# Fitting a nanobody to a DUF35 protein

A proline sits within a helix of our target, a DUF35 domain-containing protein from Xanthomonadales. Its rigid, nonpolar ring belongs to a site that also includes a tyrosine, a loop, and strands rich in leucine and glutamate.

Target sequence: MPDAPNYAVFLFPQALEALGEPIKPYLRDAPGGPHIVCVEIDASGPLFGMTLVGKGPAGERLELELMLPVSMVKLVMSMHGEHEIGFV

Starting nanobody (VHH): DVQLVESGGGLVQAGGSLRLSCAASGFSFSDYFMYWGRQAPGKGREWVSGISQKGFMMAYAKSVKGRFTISRDNAKNTLYLQMNNLKPEDTALYYCARGEGFLSPPAYWGQGTQVTVSS

In silico complex, binder last:
Amino acid sequence: MPDAPNYAVFLFPQALEALGEPIKPYLRDAPGGPHIVCVEIDASGPLFGMTLVGKGPAGERLELELMLPVSMVKLVMSMHGEHEIGFV
Amino acid sequence: DVQLVESGGGLVQAGGSLRLSCAASGFSFSDYFMYWGRQAPGKGREWVSGISQKGFMMAYAKSVKGRFTISRDNAKNTLYLQMNNLKPEDTALYYCARGEGFLSPPAYWGQGTQVTVSS
């Protein structure tokens, strides 16, 4: 859906190690490296916060919150509605 | 033996705050995804919040997002739930649970701590 705010957050390898297996369904691989598409970000505190849409065990919509040291974040891009939430 | 012991429940007025704790023993706490669940009288168990092994990934039910904060202290083998802006509908038995994987049904449950929110 194209009109929701979207961010692509590119991560250094240590972020992927810190997040572990649970993040793998939300990672996209593209030129520029592995990244996460977020509906909301928060850089106001000592940790970089990300809000994603995920799915629960029965397919229900969930909001997931990730909190990482800012040093693990490589690059943040603001995106206009060209991307679907999740993998395609 | 896996043991999960919740504490910190009580009676509180609407708008108030409580902090729940869950002391874990009998397993390597830092290796497991941990959850809070709750059960109100006459209702089924409701998933409330979960936290990844290292504490970097947190999930919240929509009804508590923005009011509740899950955290863990792996050095103390303790799981926490900070509950702010409590509402009467938050009244429930709150229990912690050990997950076997991300968002997987928990295999082990605590006995729970009662939270009662009066208006």

Every structure here, and every verdict on whether binding rises, falls or holds, is computed rather than measured. Residues are numbered sequentially along each chain, without an antibody scheme. Each variant is built on the running best and compared with it.

## K54Y, M58N

Q: What happens when the binder's CDR2 takes tyrosine for Lys54 and asparagine for Met58?

A: Predicted binding is reduced. Neither this variant nor the starting design can be placed reliably on the target, so contacts cannot explain the difference. The start remains the running best.

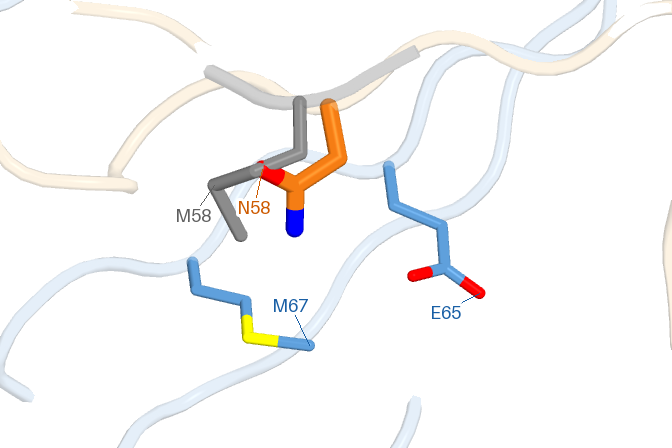
M58N is shown with the old side chain gray, the new one orange, and target Glu65 and Met67 blue. Each close-up shows one of several predicted models, with close polar atoms joined by dashes; only those that persist from model to model count as bonds in the text.

## F56R, M57L, F102D, L103A

Q: What if charged residues replace phenylalanines in CDR2 and CDR3, alongside Leu57 and a small Ala103?

A: The variant underperforms in silico and is dropped. It gives up two rings that could be buried at an interface, but with no dependable binding geometry, that explanation is only a guess.

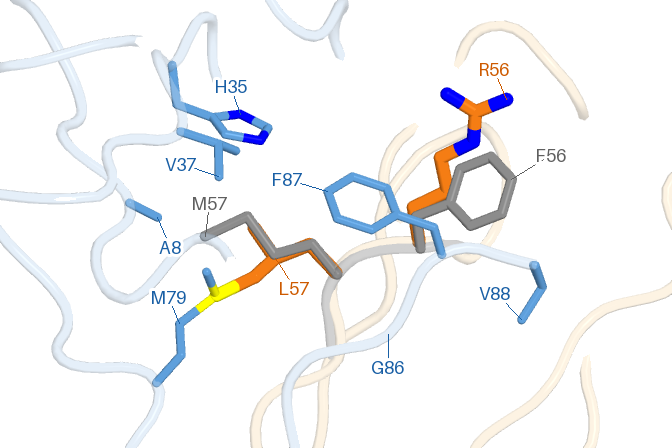
M57L and F56R appear near target His35, Val37 and Phe87, with the old binder laid onto the new pose.

## M57E, A59S, F102D, L103D

Q: How do three acidic side chains across CDR2 and CDR3 fare, together with Ser59?

A: They bring a predicted loss, and the start is kept. The binder's placement is still unresolved. Carboxylates are costly to remove from water and may suit this already acidic target poorly.

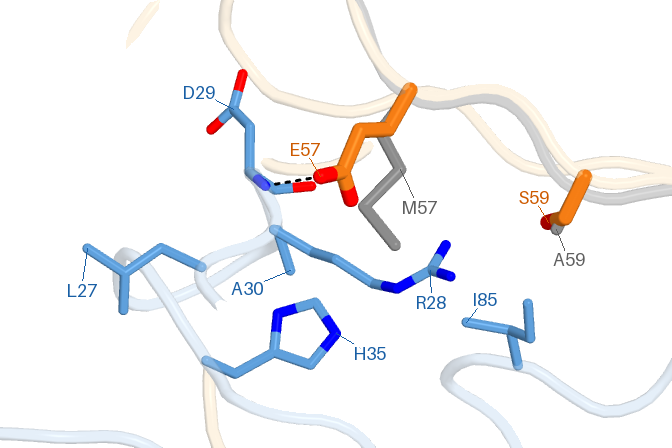
M57E and A59S appear near target Arg28, Asp29 and His35, with the old binder laid onto the new pose.

## K54W, F56V, M57W, L103F

Q: What about two tryptophans and a valine in CDR2, plus phenylalanine in CDR3?

A: This set is predicted to diminish binding and is left behind. No trustworthy arrangement emerges, which suggests that adding hydrophobic bulk is not enough.

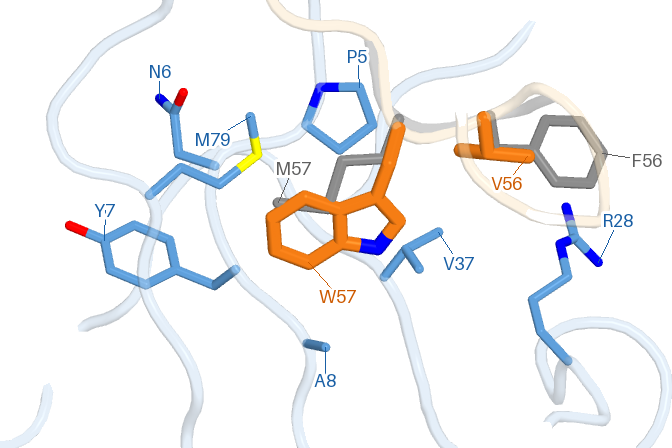
M57W and F56V appear near target Tyr7, Arg28 and Val37, with the old binder laid onto the new pose.

## K54R, F56A, M57F, F102L

Q: Suppose the CDR2 phenylalanine moves from 56 to 57, leaving alanine behind, while Arg54 and Leu102 come in?

A: Predicted binding is again reduced, so the start stays. The modelled complex is too uncertain to supply a reason.

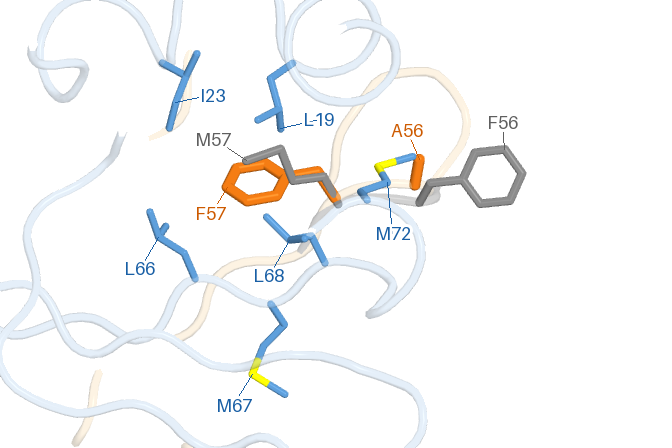
M57F and F56A are shown with target Leu19, Ile23, Leu68 and Met72.

## M58Y, A59N

Q: What follows from placing tyrosine and asparagine side by side in CDR2?

A: The pair underperforms the start in silico and is discarded. Both side chains can form hydrogen bonds, but without a settled orientation, no partners can be assigned to them.

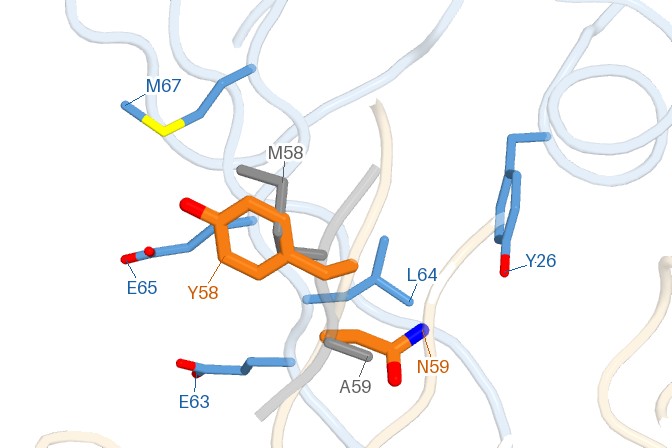
M58Y and A59N are shown with target Tyr26, Glu65 and Met67.

## F33Y, F56M, M57L, F102W

Q: How does the binder respond to Tyr33 in CDR1, Met56 and Leu57 in CDR2, and Trp102 in CDR3?

A: The predicted gain is large, and this becomes the running best. The binder now takes a well-defined position. Its Tyr33, Leu57 and Trp102 gather around the target's helical proline, Pro22. Leu57 also meets target Ile23 and Leu68, while Met56 rests against target Met72. Trp102 lies against target Tyr26 and hydrogen-bonds to it.

Aromatic faces pair well with proline, and tryptophan offers a hydrogen-bond donor that phenylalanine lacks. These features plausibly help, but the credit belongs to the set: M57L has already appeared in a losing combination.

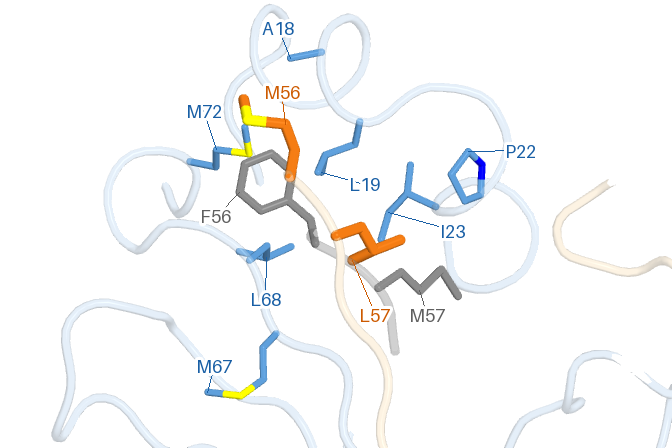
M57L and F56M are shown with target Pro22, Ile23, Leu68 and Met72.

## Y33W, Y35F, L57I, A59K

Q: What if two CDR1 tyrosines become other aromatics, while CDR2 takes Ile57 and Lys59?

A: Predicted binding is sharply reduced, and nothing is kept. The binder loses its defined placement. Previously, Tyr33 and Leu57 met target Pro22, Ala59 grazed target Glu65 and Leu66, and Tyr35 had no lasting partner. Altered shapes around the proline or the long lysine could be responsible.

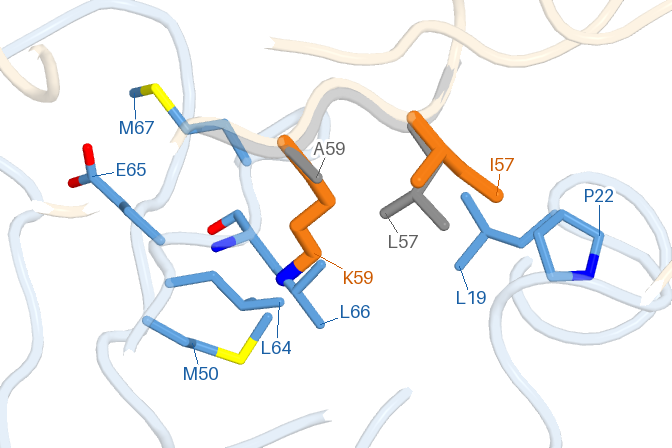
L57I and A59K appear near target Pro22, Glu65 and Leu66, with the variant laid onto the earlier design's pose.

## Y33F, L57T, P105K, P106V

Q: What comes of restoring Phe33, putting threonine at 57 and replacing both CDR3 prolines?

A: A large predicted loss follows, leaving the running best in place. The complex can no longer be modelled with confidence. Threonine is shorter and more polar than leucine, so it may cover target Pro22, Ile23 and Leu68 poorly. The binder's prolines lay lightly against target Pro57, and may also have stiffened CDR3.

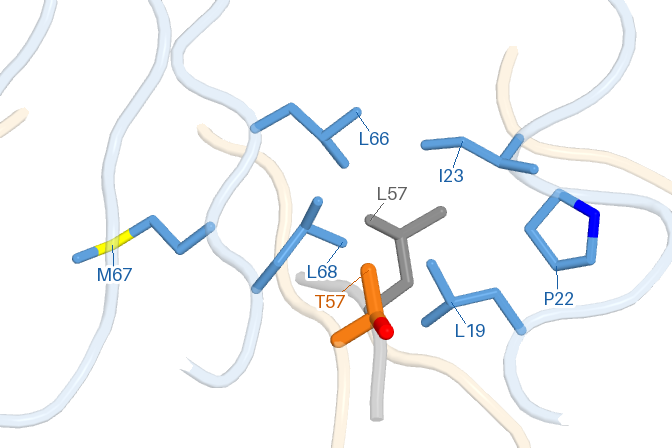
L57T is shown with target Pro22, Ile23 and Leu68.

## S28T, S52T, S104G, A107S

Q: How do four exchanges among small residues, spread over all three CDRs, play out?

A: Predicted binding is essentially unchanged, and the variant is not adopted. Thr52, with its extra methyl group, sits against target Pro22 where serine only brushed it. Gly104 gives up a faint contact with target Pro57. Binder positions 28 and 107 have no consistent partner before or after.

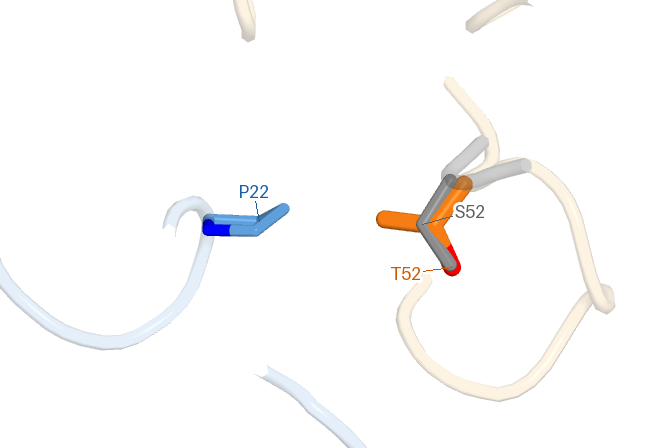
S52T is shown beside target Pro22.

## Y35R, A59I, S104V, P105F

Q: What does arginine in CDR1 do when joined by larger nonpolar residues at 59, 104 and 105?

A: The combination is predicted to diminish binding greatly and is dropped. Ile59 only skims target Tyr26, Glu65 and Leu66, Arg35 finds no stable partner, and positions 104 and 105 lose touch with target Pro57.

In the binder's framework, Trp47 parts from target Pro57 and Leu62, and Lys62 loses its backbone hydrogen bond to target Glu63. Those losses apparently outweigh new contact between binder Leu57 and target Leu66, and a salt bridge from binder Lys65 to target Glu65.

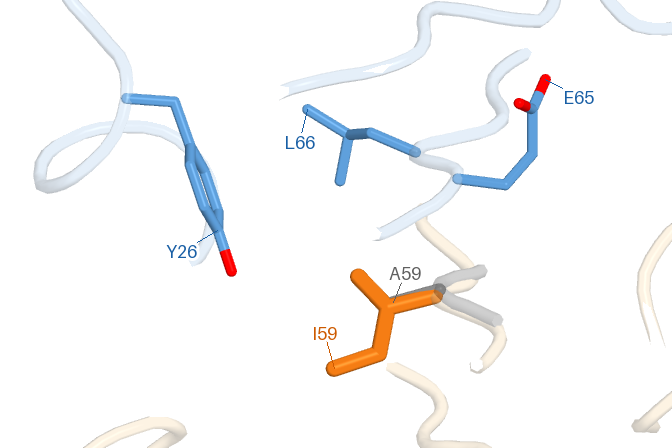
A59I is shown with target Tyr26, Glu65 and Leu66.

## M56V, L57W

Q: What if CDR2 shrinks at position 56 and grows at 57?

A: The variant underperforms by a wide margin in silico and is set aside. Val56 still meets target Met72. Trp57 keeps target Pro22, reaches Leu19 and Leu66, and hydrogen-bonds to the Leu19 backbone, but gives up Ile23 and Leu68. Farther away, binder Lys62 and Lys65 lose hydrogen bonds to target Glu63 and Thr51, respectively. The large ring may gain its local contacts by shifting the whole binder.

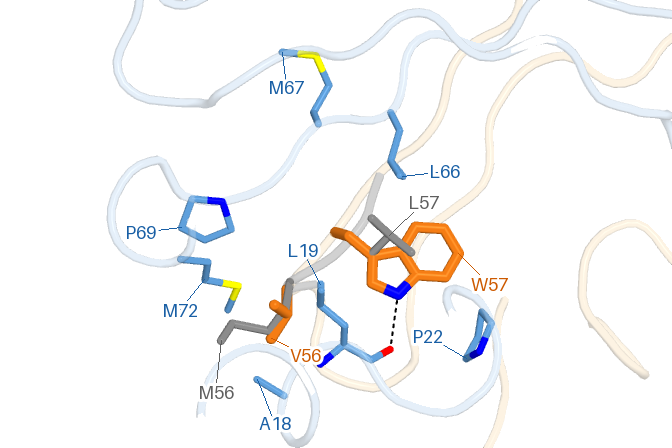
L57W and M56V are shown with target Leu19, Pro22, Leu66 and Met72.

## S28T, M56L

Q: How does leucine at 56 in CDR2 fare, paired with threonine at 28 in CDR1?

A: Predicted binding is improved, and both substitutions enter the running best. Leu56 keeps methionine's contact with target Met72 and adds Ala18, perhaps because its branched tip spans the two. Thr28 makes no lasting contact and appeared earlier in a neutral variant, so Leu56 is the likelier contributor, though it is not tested alone.

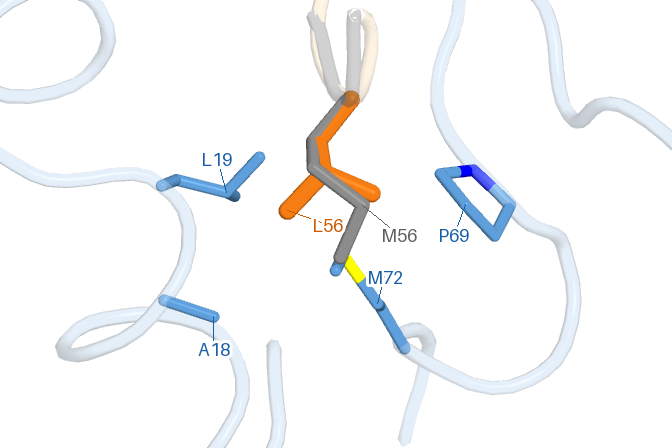
M56L is shown with target Ala18, Leu19, Pro69 and Met72.

## L56F, L57M, W102F, L103F

Q: Suppose positions 56, 57 and 102 return to their starting residues, and Leu103 becomes phenylalanine?

A: The result is a large predicted loss, so the running best stands. The binder has no reliable placement. The substitutions remove the leucines facing target Ala18, Pro22 and Met72, along with the donor for the hydrogen bond to target Tyr26. Any of these could matter, as could enlarging Leu103, whose contacts were only glancing.

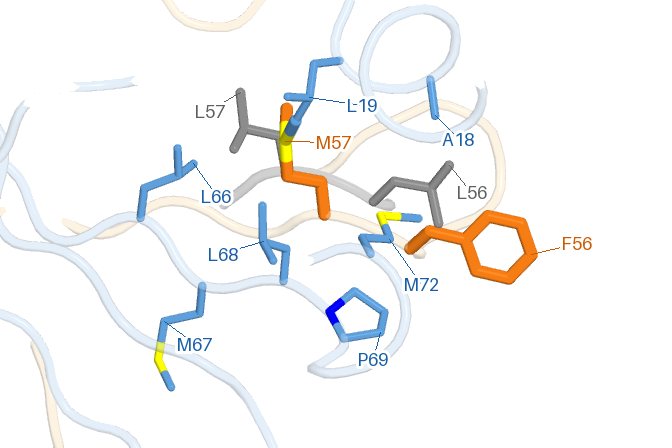
L57M and L56F are shown with target Ala18, Leu68 and Met72.

## L56W, L57V, A59H, S104Y

Q: What about rings at 56, 59 and 104, with a shorter valine at 57?

A: Predicted binding is greatly reduced, and the variant is discarded. Its position on the target is uncertain. Valine may fall short of target Ile23 and Leu68, which leucine reached, or the rings may crowd the interface.

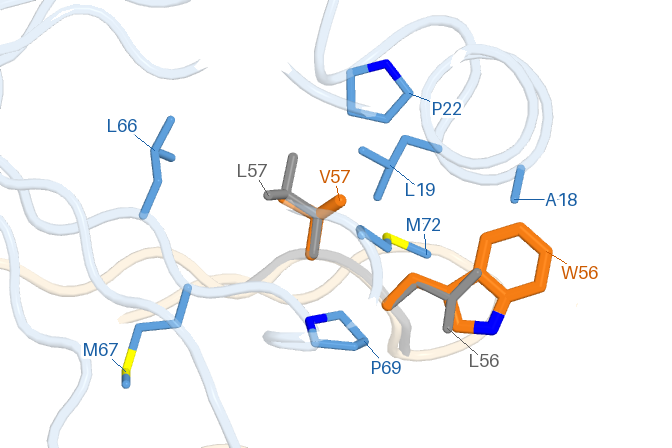
L56W and L57V appear near target Ala18, Pro22 and Met72, with the variant laid onto the earlier design's pose.

## S52T, G99E, G101K, S104G

Q: What happens when Thr52 and Gly104 return, now with glutamate and lysine replacing two CDR3 glycines?

A: This variant outperforms the running best in silico and replaces it. Thr52 again fits more closely against target Pro22. Around target Pro57, binder Tyr35 gains contact as Pro105 loses it, while Glu99 and Gly104 make only light contact. Lys101 has no steady partner on the target.

S52T and S104G were part of an earlier neutral set, so the glycine replacements may matter, perhaps by reshaping CDR3. The background also differs, however, and no substitution is isolated.

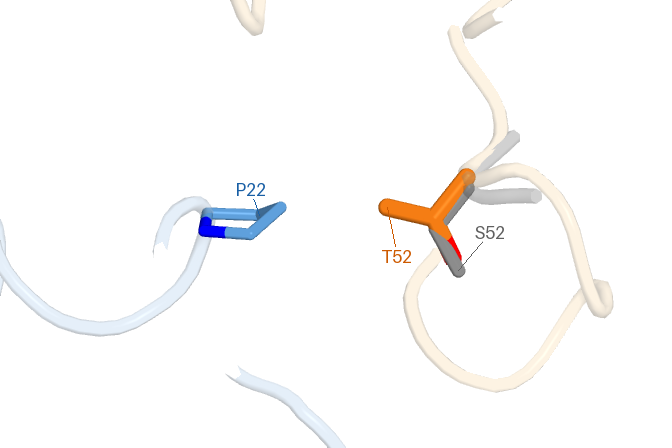
S52T is shown next to target Pro22.

## Y33F, Y35D, A59V, G104Y

Q: How do Phe33 and Asp35 in CDR1 combine with Val59 in CDR2 and Tyr104 in CDR3?

A: They are predicted to diminish binding and are not kept. Phe33 still meets target Pro22, Val59 settles against target Leu64 and Leu66, and Tyr104 forms a backbone hydrogen bond with target Pro57. Binder Leu103 also gains target Pro25 and Lys55. Yet Asp35 loses tyrosine's contact with Pro57, and trading that ring for a charge may cost more than the additions repay.

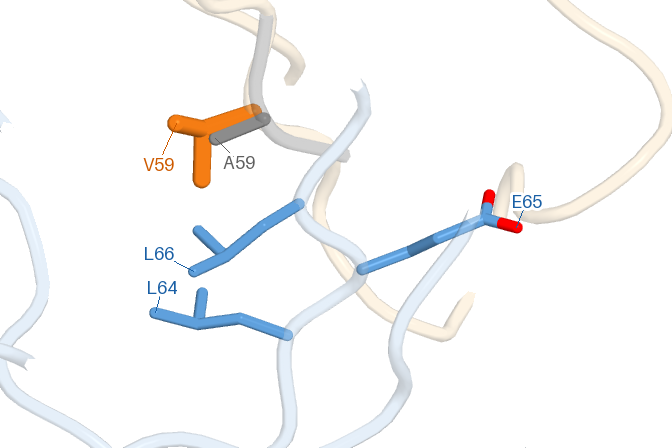
A59V is shown with target Leu64, Glu65 and Leu66.

## The resulting design

The overall best is the variant that adds S52T, G99E, G101K and S104G, carrying S28T, F33Y, F56L, M57L and F102W from earlier steps. It far outperforms the start in silico, and its interface is modelled with confidence.

Final sequence: DVQLVESGGGLVQAGGSLRLSCAASGFTFSDYYMYWGRQAPGKGREWVSGITQKGLLMAYAKSVKGRFTISRDNAKNTLYLQMNNLKPEDTALYYCAREEKWLGPPAYWGQGTQVTVSS

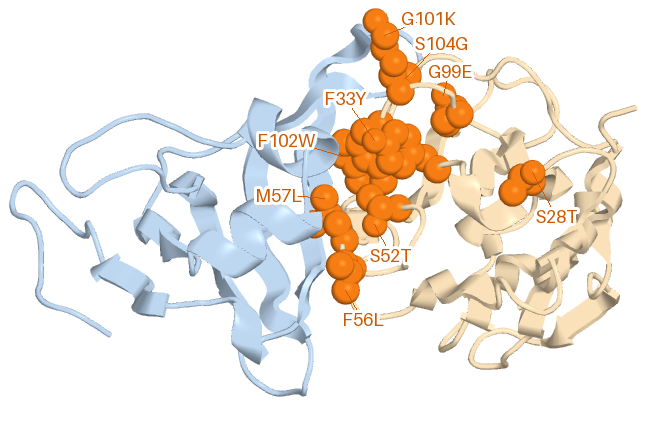
The whole complex shows the target in pale blue and the binder in pale orange, with side chains that differ from the start as orange spheres.

## What this target wants from a binder

The predictions favor a close, largely nonpolar fit around target Pro22. The binder supplies an aromatic Tyr33, a small Thr52, and Trp102, which also hydrogen-bonds to target Tyr26. Medium aliphatic side chains suit CDR2: Leu56 spans target Ala18 and Met72, while Leu57 joins Pro22, Ile23, Leu66 and Leu68.

Unchanged residues carry the rest of the modelled interface. The rings of binder Tyr35 and Trp47 meet target Pro57, with Trp47 also covering Leu62 and Leu64. Binder Met58, Tyr60 and Lys62 form backbone hydrogen bonds along a target strand, at Met67, Glu65 and Glu63. Positive charge suits binder Lys62 and Lys65, which form salt bridges with target Glu63 and Glu40.

Because substitutions came in groups, the cautions are tentative. The predictions favor keeping Leu57 and the tyrosines at 33 and 35, and avoiding rings at 56, bulk at 59 or 104, and acids at 102 or 103. They also disfavor new local contacts that come at the expense of the framework's hydrogen bonds to the target.